Researcher: One aspartate on a target helix draws three polar or charged binder side chains in the starting model. The target is a plant 14-3-3 protein, from a family known for binding phosphorylated partner proteins. The binder is a 74-residue minibinder. Which sequences are we discussing?

Modeller: These two, each numbered from its first residue.
Target sequence: MKGDYHRYLAEFKTGAERKEAAESTLSAYKSAQDIATAELAPTHPIRLGLALNFSVFYYEILNSPDRACNLAKQAFDEAIAELDTLGEESYKDSTLIIFFIAVET
Starting binder: SSEEEELEEEAEELAEEFVEEAEELAKEEDSPEIAILKVLAKNQKILLKSGGISPYKMVFLLRFYKKQFKKIKQ

Modelled complex:
């Protein structure tokens, strides 16, 4: 098999299949978000990365810029409010992703 | 070829590496970080398939996630 390209849209034969794929993706993001909220600090780089990734999905795939911005802003605000939860090893990664979220919104 | 085409190729390579790394780590341990990274890896391939995501954003996110894997392995 050749490497994957943007032509992967050809795997979605109908509009209904595209909608089902988007709904499955949304469900997976929500499950990961529940794990992150329950288990990781708001400043955790993986939690922040998930928030950014999820917001990109809302914006670019679901065409929901209001939800995308609200999700990113909420993650940013929660991280800023709890900066004292930063671990030394994670500090550079968390600040990098927080800055990226701020620039992209 | 343009700069964006090069980024798209890099994004595809990184996405496949990300899936492989997530699957390998999941075999050895099960943690909240790994569970989330598995979802990110799967969904990144779906986002890439959609064709609507900036290659710059894709490469940034994938490089960021790969760094998180290295930290977990440590």
């Amino acid at each position: 098999m050749k490497g994957d390209y943007h032509r992967y849209l050809a795997e979605f034969k109908t509009g209904a299949e595209r909608k089902e794929a988007a709904e499955s993706t949304l469900s997976a993001y929500k499950s990961a978000q529940d794990i992150a909220t329950a288990e990781l600090a708001p400043t955790h780089p993986i939690r922040l990365g998930l928030a950014l990734n999820f917001s990109v999905f809302y914006y670019e795939i679901l065409n929901s810029p209001d939800r995308a911005c609200n999700l990113a802003k909420q993650a940013f605000d929660e991280a800023i409010a709890e900066l004292d939860t930063l671990g030394e090893e994670s500090y550079k990664d968390s600040t990098l992703i927080i800055f990226f979220i701020a620039v992209e919104t | 070829s343009s700069e964006e085409e090069e980024l798209e190729e890099e994004a595809e390579e990184l996405a496949e590496e990300f899936v492989e790394e997530a699957e390998e780590l999941a075999k050895e341990e099960d943690s909240p970080e790994i569970a989330i990274l598995k979802v990110l890896a799967k969904n990144q391939k779906i986002l890439l398939k959609s064709g609507g995501i900036s290659p710059y954003k894709m490469v940034f996110l994938l490089r960021f996630y790969k760094k998180q894997f290295k930290k977990i392995k440590q």
The aspartate is Asp93. The binder's Lys67 and Lys71 form salt bridges with it, and Gln68 hydrogen-bonds to it. All these structures, and every effect on binding, are computed by a structure prediction model; none is a laboratory measurement.

Researcher: What else holds the starting complex together?

Modeller: Binder helices 2 and 3 do nearly all the work. On helix 2, Ile36 packs among the target's Ala32, Ile35, Ala36, Leu40, Ile46 and Leu50, while Gln44 hydrogen-bonds to the target's Asn53. On helix 3, Phe60 and Phe64 lie along the target's Leu96, Ile97 and Phe100 region. Helix 1 makes no listed contact.

Researcher: The first candidate changes helix 3 at three positions: Lys57 to Ile, Phe60 to Glu and Phe64 to Ile. What happens?

Modeller: Predicted binding is stronger, so this candidate becomes the running best. Lys57 starts in salt bridges with the target's Glu60 and Glu104; Ile57 instead packs on Phe100 and Glu104. Glu60 keeps only the Phe100 contact of the old Phe, and Ile64 keeps Asp93 and Ile97 but loses Pro45. The pose also shifts, bringing the binder's Leu47 onto Asn53 and Val56. Perhaps the smaller Ile64 permits a closer fit, but the three substitutions can't be separated.

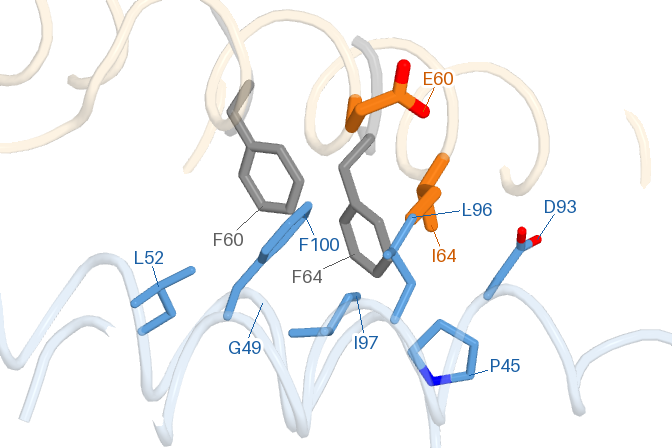
Phe64 to Ile and Phe60 to Glu, with the old side chains gray, the new ones orange and target residues blue, including Asp93, Leu96, Ile97 and Phe100. Throughout, dashed lines are the polar contacts of just the one model drawn; the description keeps to bonds found in a majority of the models.

Researcher: Next, Lys42 to Ile on helix 2. Does losing that charge matter?

Modeller: Hardly: predicted affinity is about unchanged, and the running best stays. Neither Lys42 nor Ile42 has a steady target contact, which probably explains the small effect. The neighboring Ile46 does gain a contact with the target's Leu9.

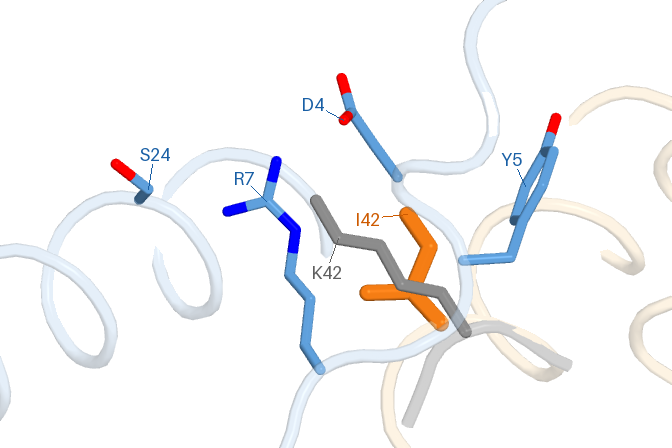
Lys42 to Ile, with the target's Asp4, Tyr5, Arg7 and Ser24.

Researcher: Glu33, near the start of helix 2, packs on the target's Leu40 and Ile46, both nonpolar. What does Glu33 to Phe do?

Modeller: It is predicted to be very harmful, and the running best is kept. The model no longer places the binder with confidence, so no contacts can be assigned to Phe33. The old contacts don't explain the result; nonpolar neighbors alone might even have suggested the opposite.

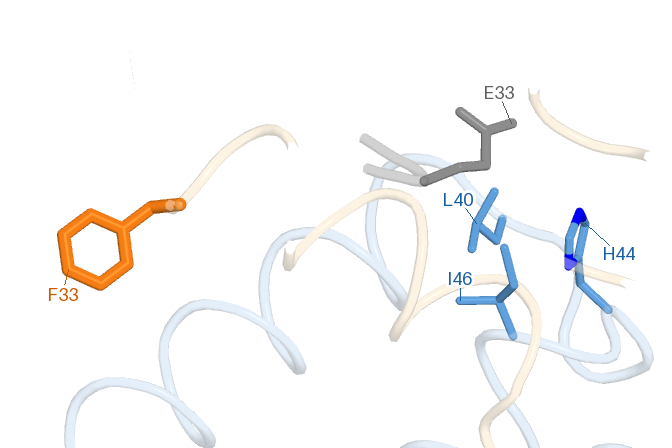
Glu33 to Phe, laid onto the earlier design's pose, near the target's Leu40, His44 and Ile46.

Researcher: Another helix 2 candidate combines Leu40 to Lys, Lys42 to Arg and Lys45 to Arg. How does it fare?

Modeller: Predicted binding is far weaker, and the candidate is dropped. In the running best, Leu40 packs on the target's Leu50 and Asn53, whereas Lys42 and Lys45 touch nothing steadily. The predicted placement becomes unreliable. A likely contributor is the charge Lys40 brings to a spot beside Leu50, since the other two substitutions keep their charge, but the combination leaves that unproven.

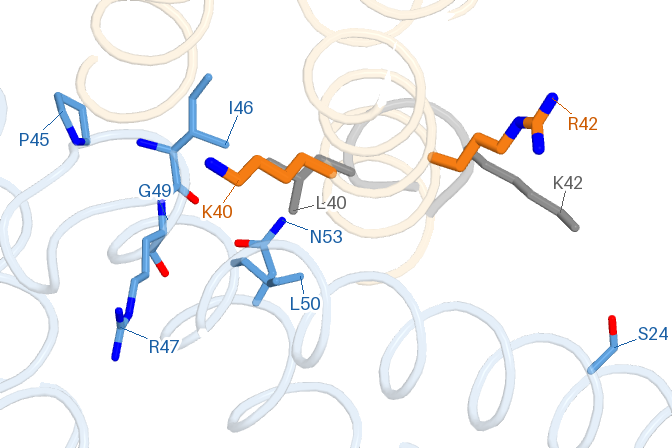
Leu40 to Lys and Lys42 to Arg, laid onto the earlier design's pose, with target residues including Leu50 and Asn53.

Researcher: Asn43 sits one helix turn before Leu47 and packs on the target's Tyr29. Is Asn43 to Ser tolerated?

Modeller: No, this single substitution is predicted to impair binding severely, and the running best stands. The complex loses its well-defined pose, so whatever Ser43 might touch is unknown. Serine is shorter than asparagine and probably covers Tyr29 less well.

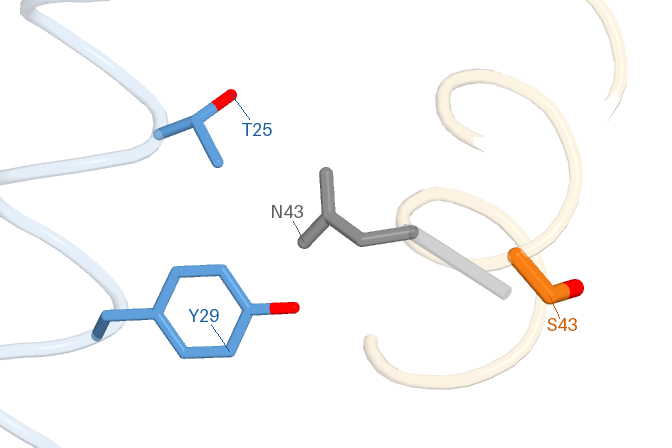
Asn43 to Ser, laid onto the earlier design's pose, beside the target's Thr25 and Tyr29.

Researcher: What about Ala35 to Glu on helix 2, together with Glu60 to Gln and Ile64 to Leu on helix 3?

Modeller: As a set they are predicted to be harmless, with no real gain, so the running best remains. Residue 35 only grazes the target's Ile35 before and after. Gln60 still packs on Phe100, and Leu64 still packs on Asp93 and Ile97. The preserved contacts and similar side-chain sizes at 60 and 64 fit the flat result.

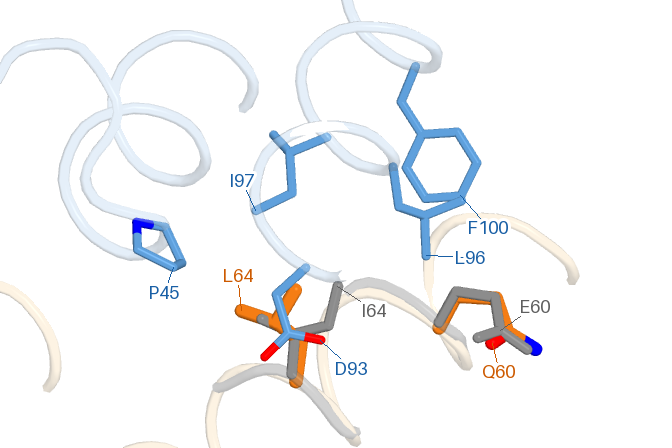
Ile64 to Leu and Glu60 to Gln, near the target's Asp93, Leu96, Ile97 and Phe100.

Researcher: Gln44 is the helix 2 residue that hydrogen-bonds to the target's Asn53. Can Gln44 to Leu replace that with a nonpolar contact?

Modeller: Predicted affinity drops sharply, and the candidate goes no further. Leu44 makes only marginal contact with Asn53, and the hydrogen bond is gone. Nearby, Ser50 loses the target's Glu60 and Tyr56 loses Phe100. Leucine can't satisfy a polar partner as glutamine can, which is the probable reason.

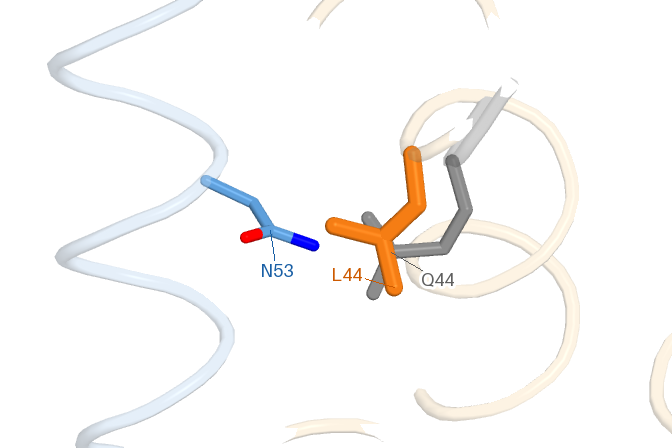
Gln44 to Leu, facing the target's Asn53.

Researcher: On helix 3, Leu61 packs on the target's Leu52 and Ile97. What does Leu61 to Lys do?

Modeller: Predicted binding is much weaker, despite a new hydrogen bond from Lys61 to Asn53. Lys61 also touches Leu52 and Phe100, but Ile97 is lost, as are Tyr65's hydrogen bond to Asn53 and Ser50's contact with Glu60. Placing a charge among nonpolar residues probably costs more than the new bond returns. The running best is unchanged.

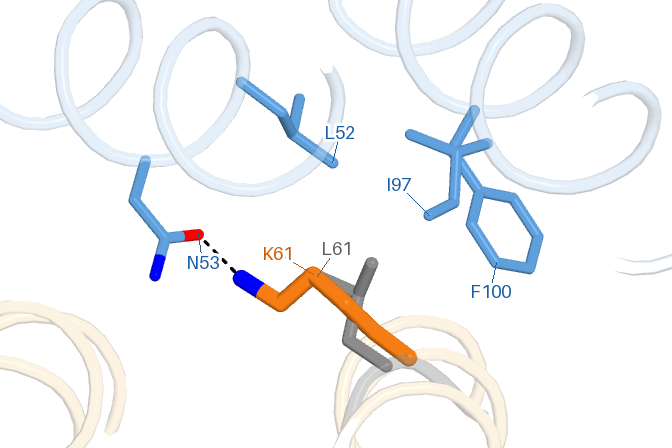
Leu61 to Lys, with the target's Leu52, Asn53, Ile97 and Phe100.

Researcher: Tyr56, at the start of helix 3, packs on the target's Phe100. Would a larger aromatic, Tyr56 to Trp, do the same job?

Modeller: It is predicted to be severely harmful, and the running best stays in place. The model can't settle on a pose for the tryptophan version. Both side chains are aromatic, so tryptophan's extra bulk may be the problem.

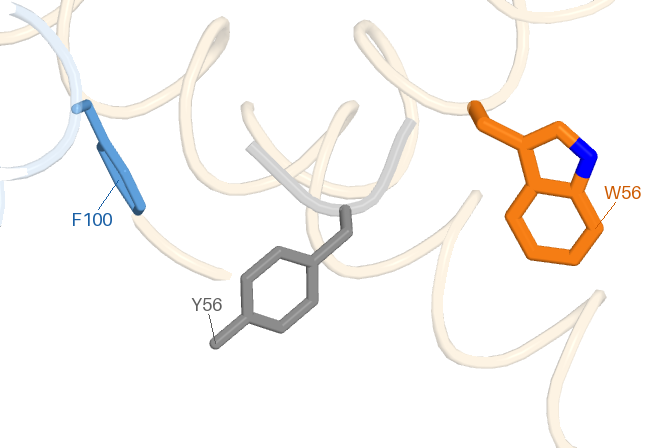
Tyr56 to Trp, laid onto the earlier design's pose, next to the target's Phe100.

Researcher: Leu61 comes up again, now as Leu61 to Asp, with Glu12 to Ser on helix 1 and Lys49 to Arg on helix 2. Any better?

Modeller: Predicted affinity decreases, though less drastically than with Lys61, and the running best holds. Asp61 has only slight contact with Leu52, Asn53, Ile97 and Phe100. Arg49 gains packing on the target's Tyr8, while residue 12 touches nothing steadily in either version. A charged aspartate is a poor match for Leu52 and Ile97, which may drive the loss, but the substitutions arrive together.

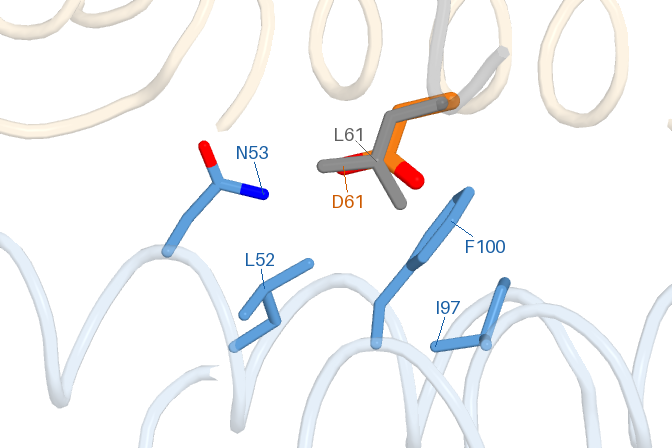
Leu61 to Asp, with the target's Leu52, Asn53, Ile97 and Phe100.

Researcher: Consider Gln44 to His and Leu47 to Gln on helix 2, plus Ile57 to Lys on helix 3. That last one restores the starting residue.

Modeller: The trio is predicted to impair binding badly, so nothing carries forward. Before the change, Gln44 bonds to Asn53, Leu47 packs on Asn53, Val56 and Phe57, and Ile57 packs on Phe100 and Glu104. Afterward the binder has no dependable placement. Swapping Leu47 for a polar side chain beside Val56 and Phe57 could contribute, but no single substitution can be blamed.

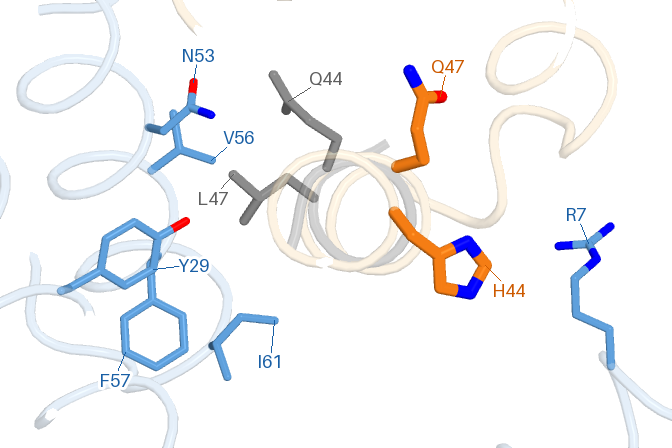
Leu47 to Gln and Gln44 to His, laid onto the earlier design's pose, with target residues including Asn53, Val56 and Phe57.

Researcher: Val19 is on helix 1, away from the target. What does Val19 to Glu do?

Modeller: It is predicted to improve binding, and it becomes the running best. Neither Val19 nor Glu19 has a steady target contact. The only listed change is that the binder's Glu60 now also packs on the target's Leu96. The contacts don't really explain the gain.

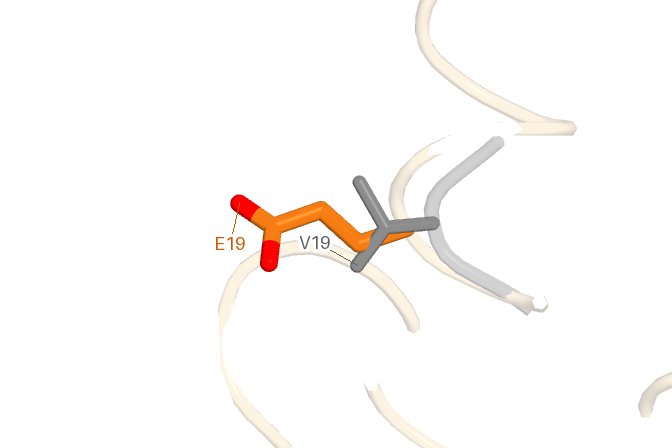
Val19 to Glu, with no target residue close enough to be drawn.

Researcher: The next candidate changes Ile36 to Gly, Glu60 to Phe and Ile64 to Phe, the last two restoring starting residues. The outcome?

Modeller: Predicted binding is far weaker, and the running best remains. Ile36 normally fills a nonpolar patch formed by the target's Ala32, Ile35, Ala36, Ile46 and Leu50. With all three substitutions, the predicted pose falls apart. Glycine has no side chain to fill that patch, a plausible cause, though the two phenylalanines may share in it.

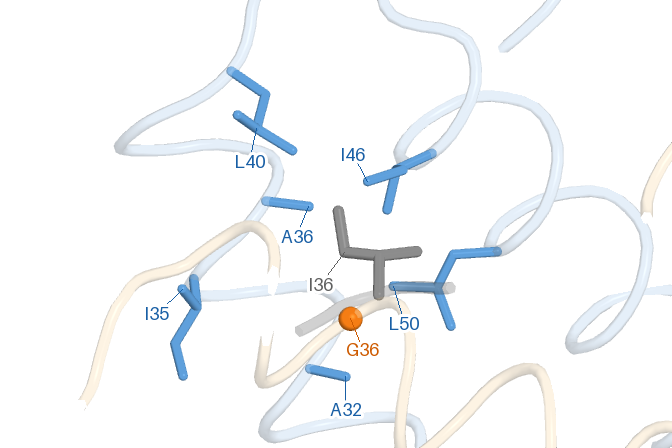
Ile36 to Gly, at the target's Ala32, Ile35, Ala36, Leu40, Ile46 and Leu50.

Researcher: And if residue 36 grows instead? The set is Ile36 to Tyr, Tyr56 to His and Lys67 to Arg.

Modeller: Also predicted to be highly harmful, so it is set aside. Tyr36 would have to fit the patch that Ile36 occupies, His56 would replace the aromatic on Phe100, and Arg67 would take over the salt bridge to Asp93. No trustworthy pose emerges to show whether any of them does. Tyrosine may be too large and polar for the patch, but the effects aren't separable.

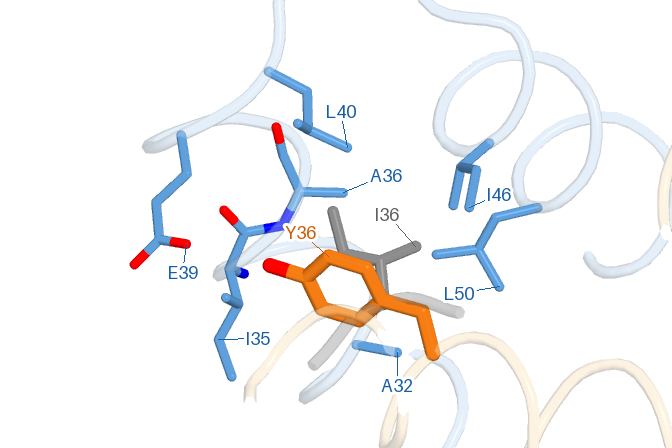
Ile36 to Tyr, among target residues including Ala32, Ile35, Ala36, Ile46 and Leu50.

Researcher: Tyr65 on helix 3 hydrogen-bonds to the target's Asn53 and to the backbone of Gly49. Tyr65 to Phe removes the hydroxyl. Is that costly?

Modeller: Predicted affinity increases, and this candidate becomes the running best. Phe65 still packs on Gly49, but both hydrogen bonds disappear, and Glu60 gives up its contact with Leu96. The model evidently doesn't need those bonds; the less polar ring may simply suit this packed position better.

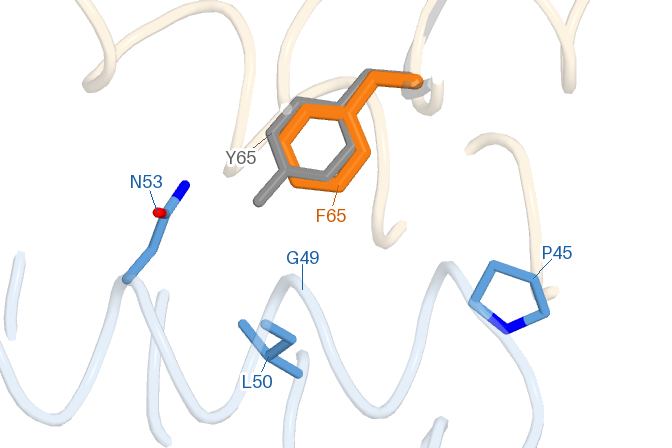
Tyr65 to Phe, near the target's Pro45, Gly49, Leu50 and Asn53.

Researcher: Gln68, further along helix 3, now packs on the target's Ile46. Does Gln68 to Tyr add useful surface?

Modeller: It adds contacts, yet predicted binding is much weaker. Tyr68 packs on His44, Pro45 and Ile46. Meanwhile the binder's Lys71 trades a hydrogen bond with Ser90 for a salt bridge with Glu89. The larger ring may crowd the site, and the running best is retained.

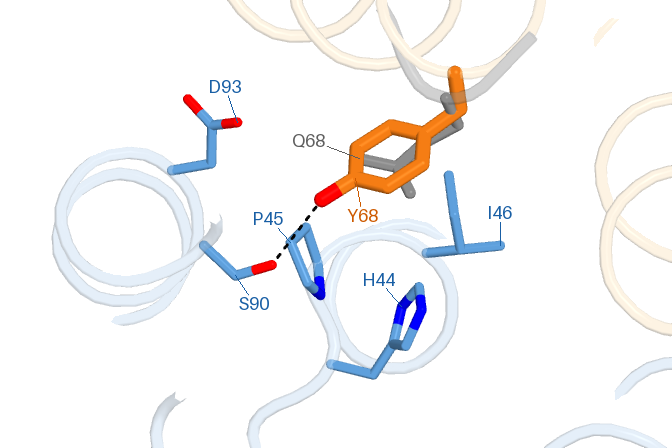
Gln68 to Tyr, with the target's His44, Pro45, Ile46, Ser90 and Asp93.

Researcher: Lys42 to Ile returns, this time in a background containing Glu19 and Phe65. Is it still neutral?

Modeller: Not here: the substitution is predicted to be harmful, and the running best keeps Lys42. Ile42 now packs on the target's His6, where Lys42 has no steady contact. That added contact doesn't explain the loss, and the result shows that a substitution's effect can depend on its background.

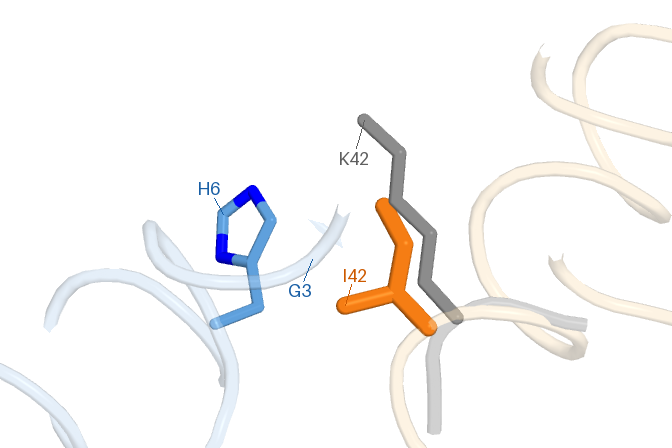
Lys42 to Ile in the later background, with the target's Gly3 and His6.

Researcher: How about Gln44 to Lys and Ser50 to Asn on helix 2, with Glu60 to Ala on helix 3?

Modeller: Together they are predicted to be strongly harmful, and the running best is unaltered. They put at risk Gln44's hydrogen bond to Asn53, Ser50's contact with the target's Glu60, and the binder Glu60's packing on Phe100. The model finds no convincing arrangement afterward. Losing the neutral amide at residue 44 may matter, but its share can't be isolated.

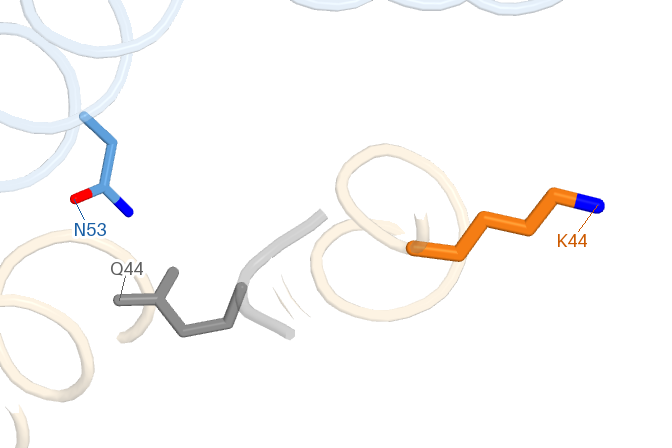
Gln44 to Lys, laid onto the earlier design's pose, opposite the target's Asn53.

Researcher: One more set: Leu37 to Tyr on helix 2, Ile53 to Asp in the loop, and Leu61 to Pro on helix 3.

Modeller: Predicted affinity falls steeply, so the candidate is rejected. Tyr37 loses Ile46, Asp53 loses Val56, and Pro61 keeps Leu52 but not Ile97. The pose shifts, and the contacts of Leu47 with Asn53, Ser50 with Glu60, and Ile57 with Phe100 vanish too. Proline tends to disrupt helices, a likely contributor among three changes.

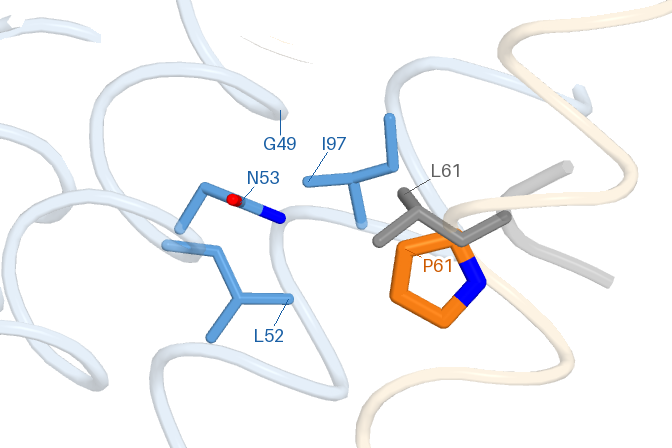
Leu61 to Pro, near the target's Gly49, Leu52, Asn53 and Ile97.

Researcher: Which design stands at the end, and how does it compare with the start?

Modeller: The version with Glu19, Ile57, Glu60, Ile64 and Phe65 is the overall best. Its predicted binding is far stronger than the starting design's, and its modelled interface is confident. Whether it binds in reality is unknown.
Final binder: SSEEEELEEEAEELAEEFEEEAEELAKEEDSPEIAILKVLAKNQKILLKSGGISPYIMVELLRIFKKQFKKIKQ

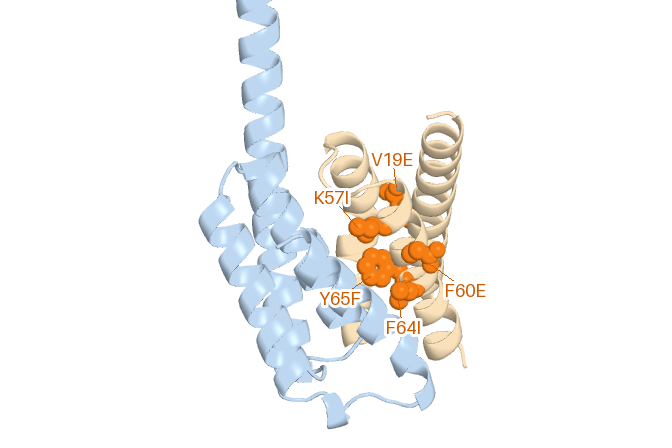
The whole final complex, target pale blue and binder pale orange, with the side chains that differ from the start as orange spheres.

Researcher: So what does this target want from a binder?

Modeller: The predictions favor a nonpolar helix 2 face. Ile36 suits the patch around Ala32, Ile35, Ala36, Ile46 and Leu50; sets containing glycine or tyrosine there both fail. Leu37, Leu40 and Leu47 are worth keeping nonpolar, though the evidence comes only from combined substitutions. Polar residues matter on the same helix: Gln44 for Asn53, and Asn43 beside Thr25 and Tyr29. Glu33 is best left alone.

Researcher: And helix 3?

Modeller: Leu61 should stay nonpolar against Leu52 and Ile97, since lysine alone is very harmful and the sets with aspartate or proline also lose. Tyr56 is preferable to tryptophan, and Phe65 to tyrosine. Ile57, Glu60 and Ile64 work as a group, with the set containing Gln60 and Leu64 about equal. Lys67 pairs sensibly with Asp93, although its own contribution is untested. The predictions advise against a bulky aromatic at 68, charge in the nonpolar patches, and judging a substitution by contact gains alone: Tyr68 adds contacts and loses, while Phe65 gives up hydrogen bonds and gains.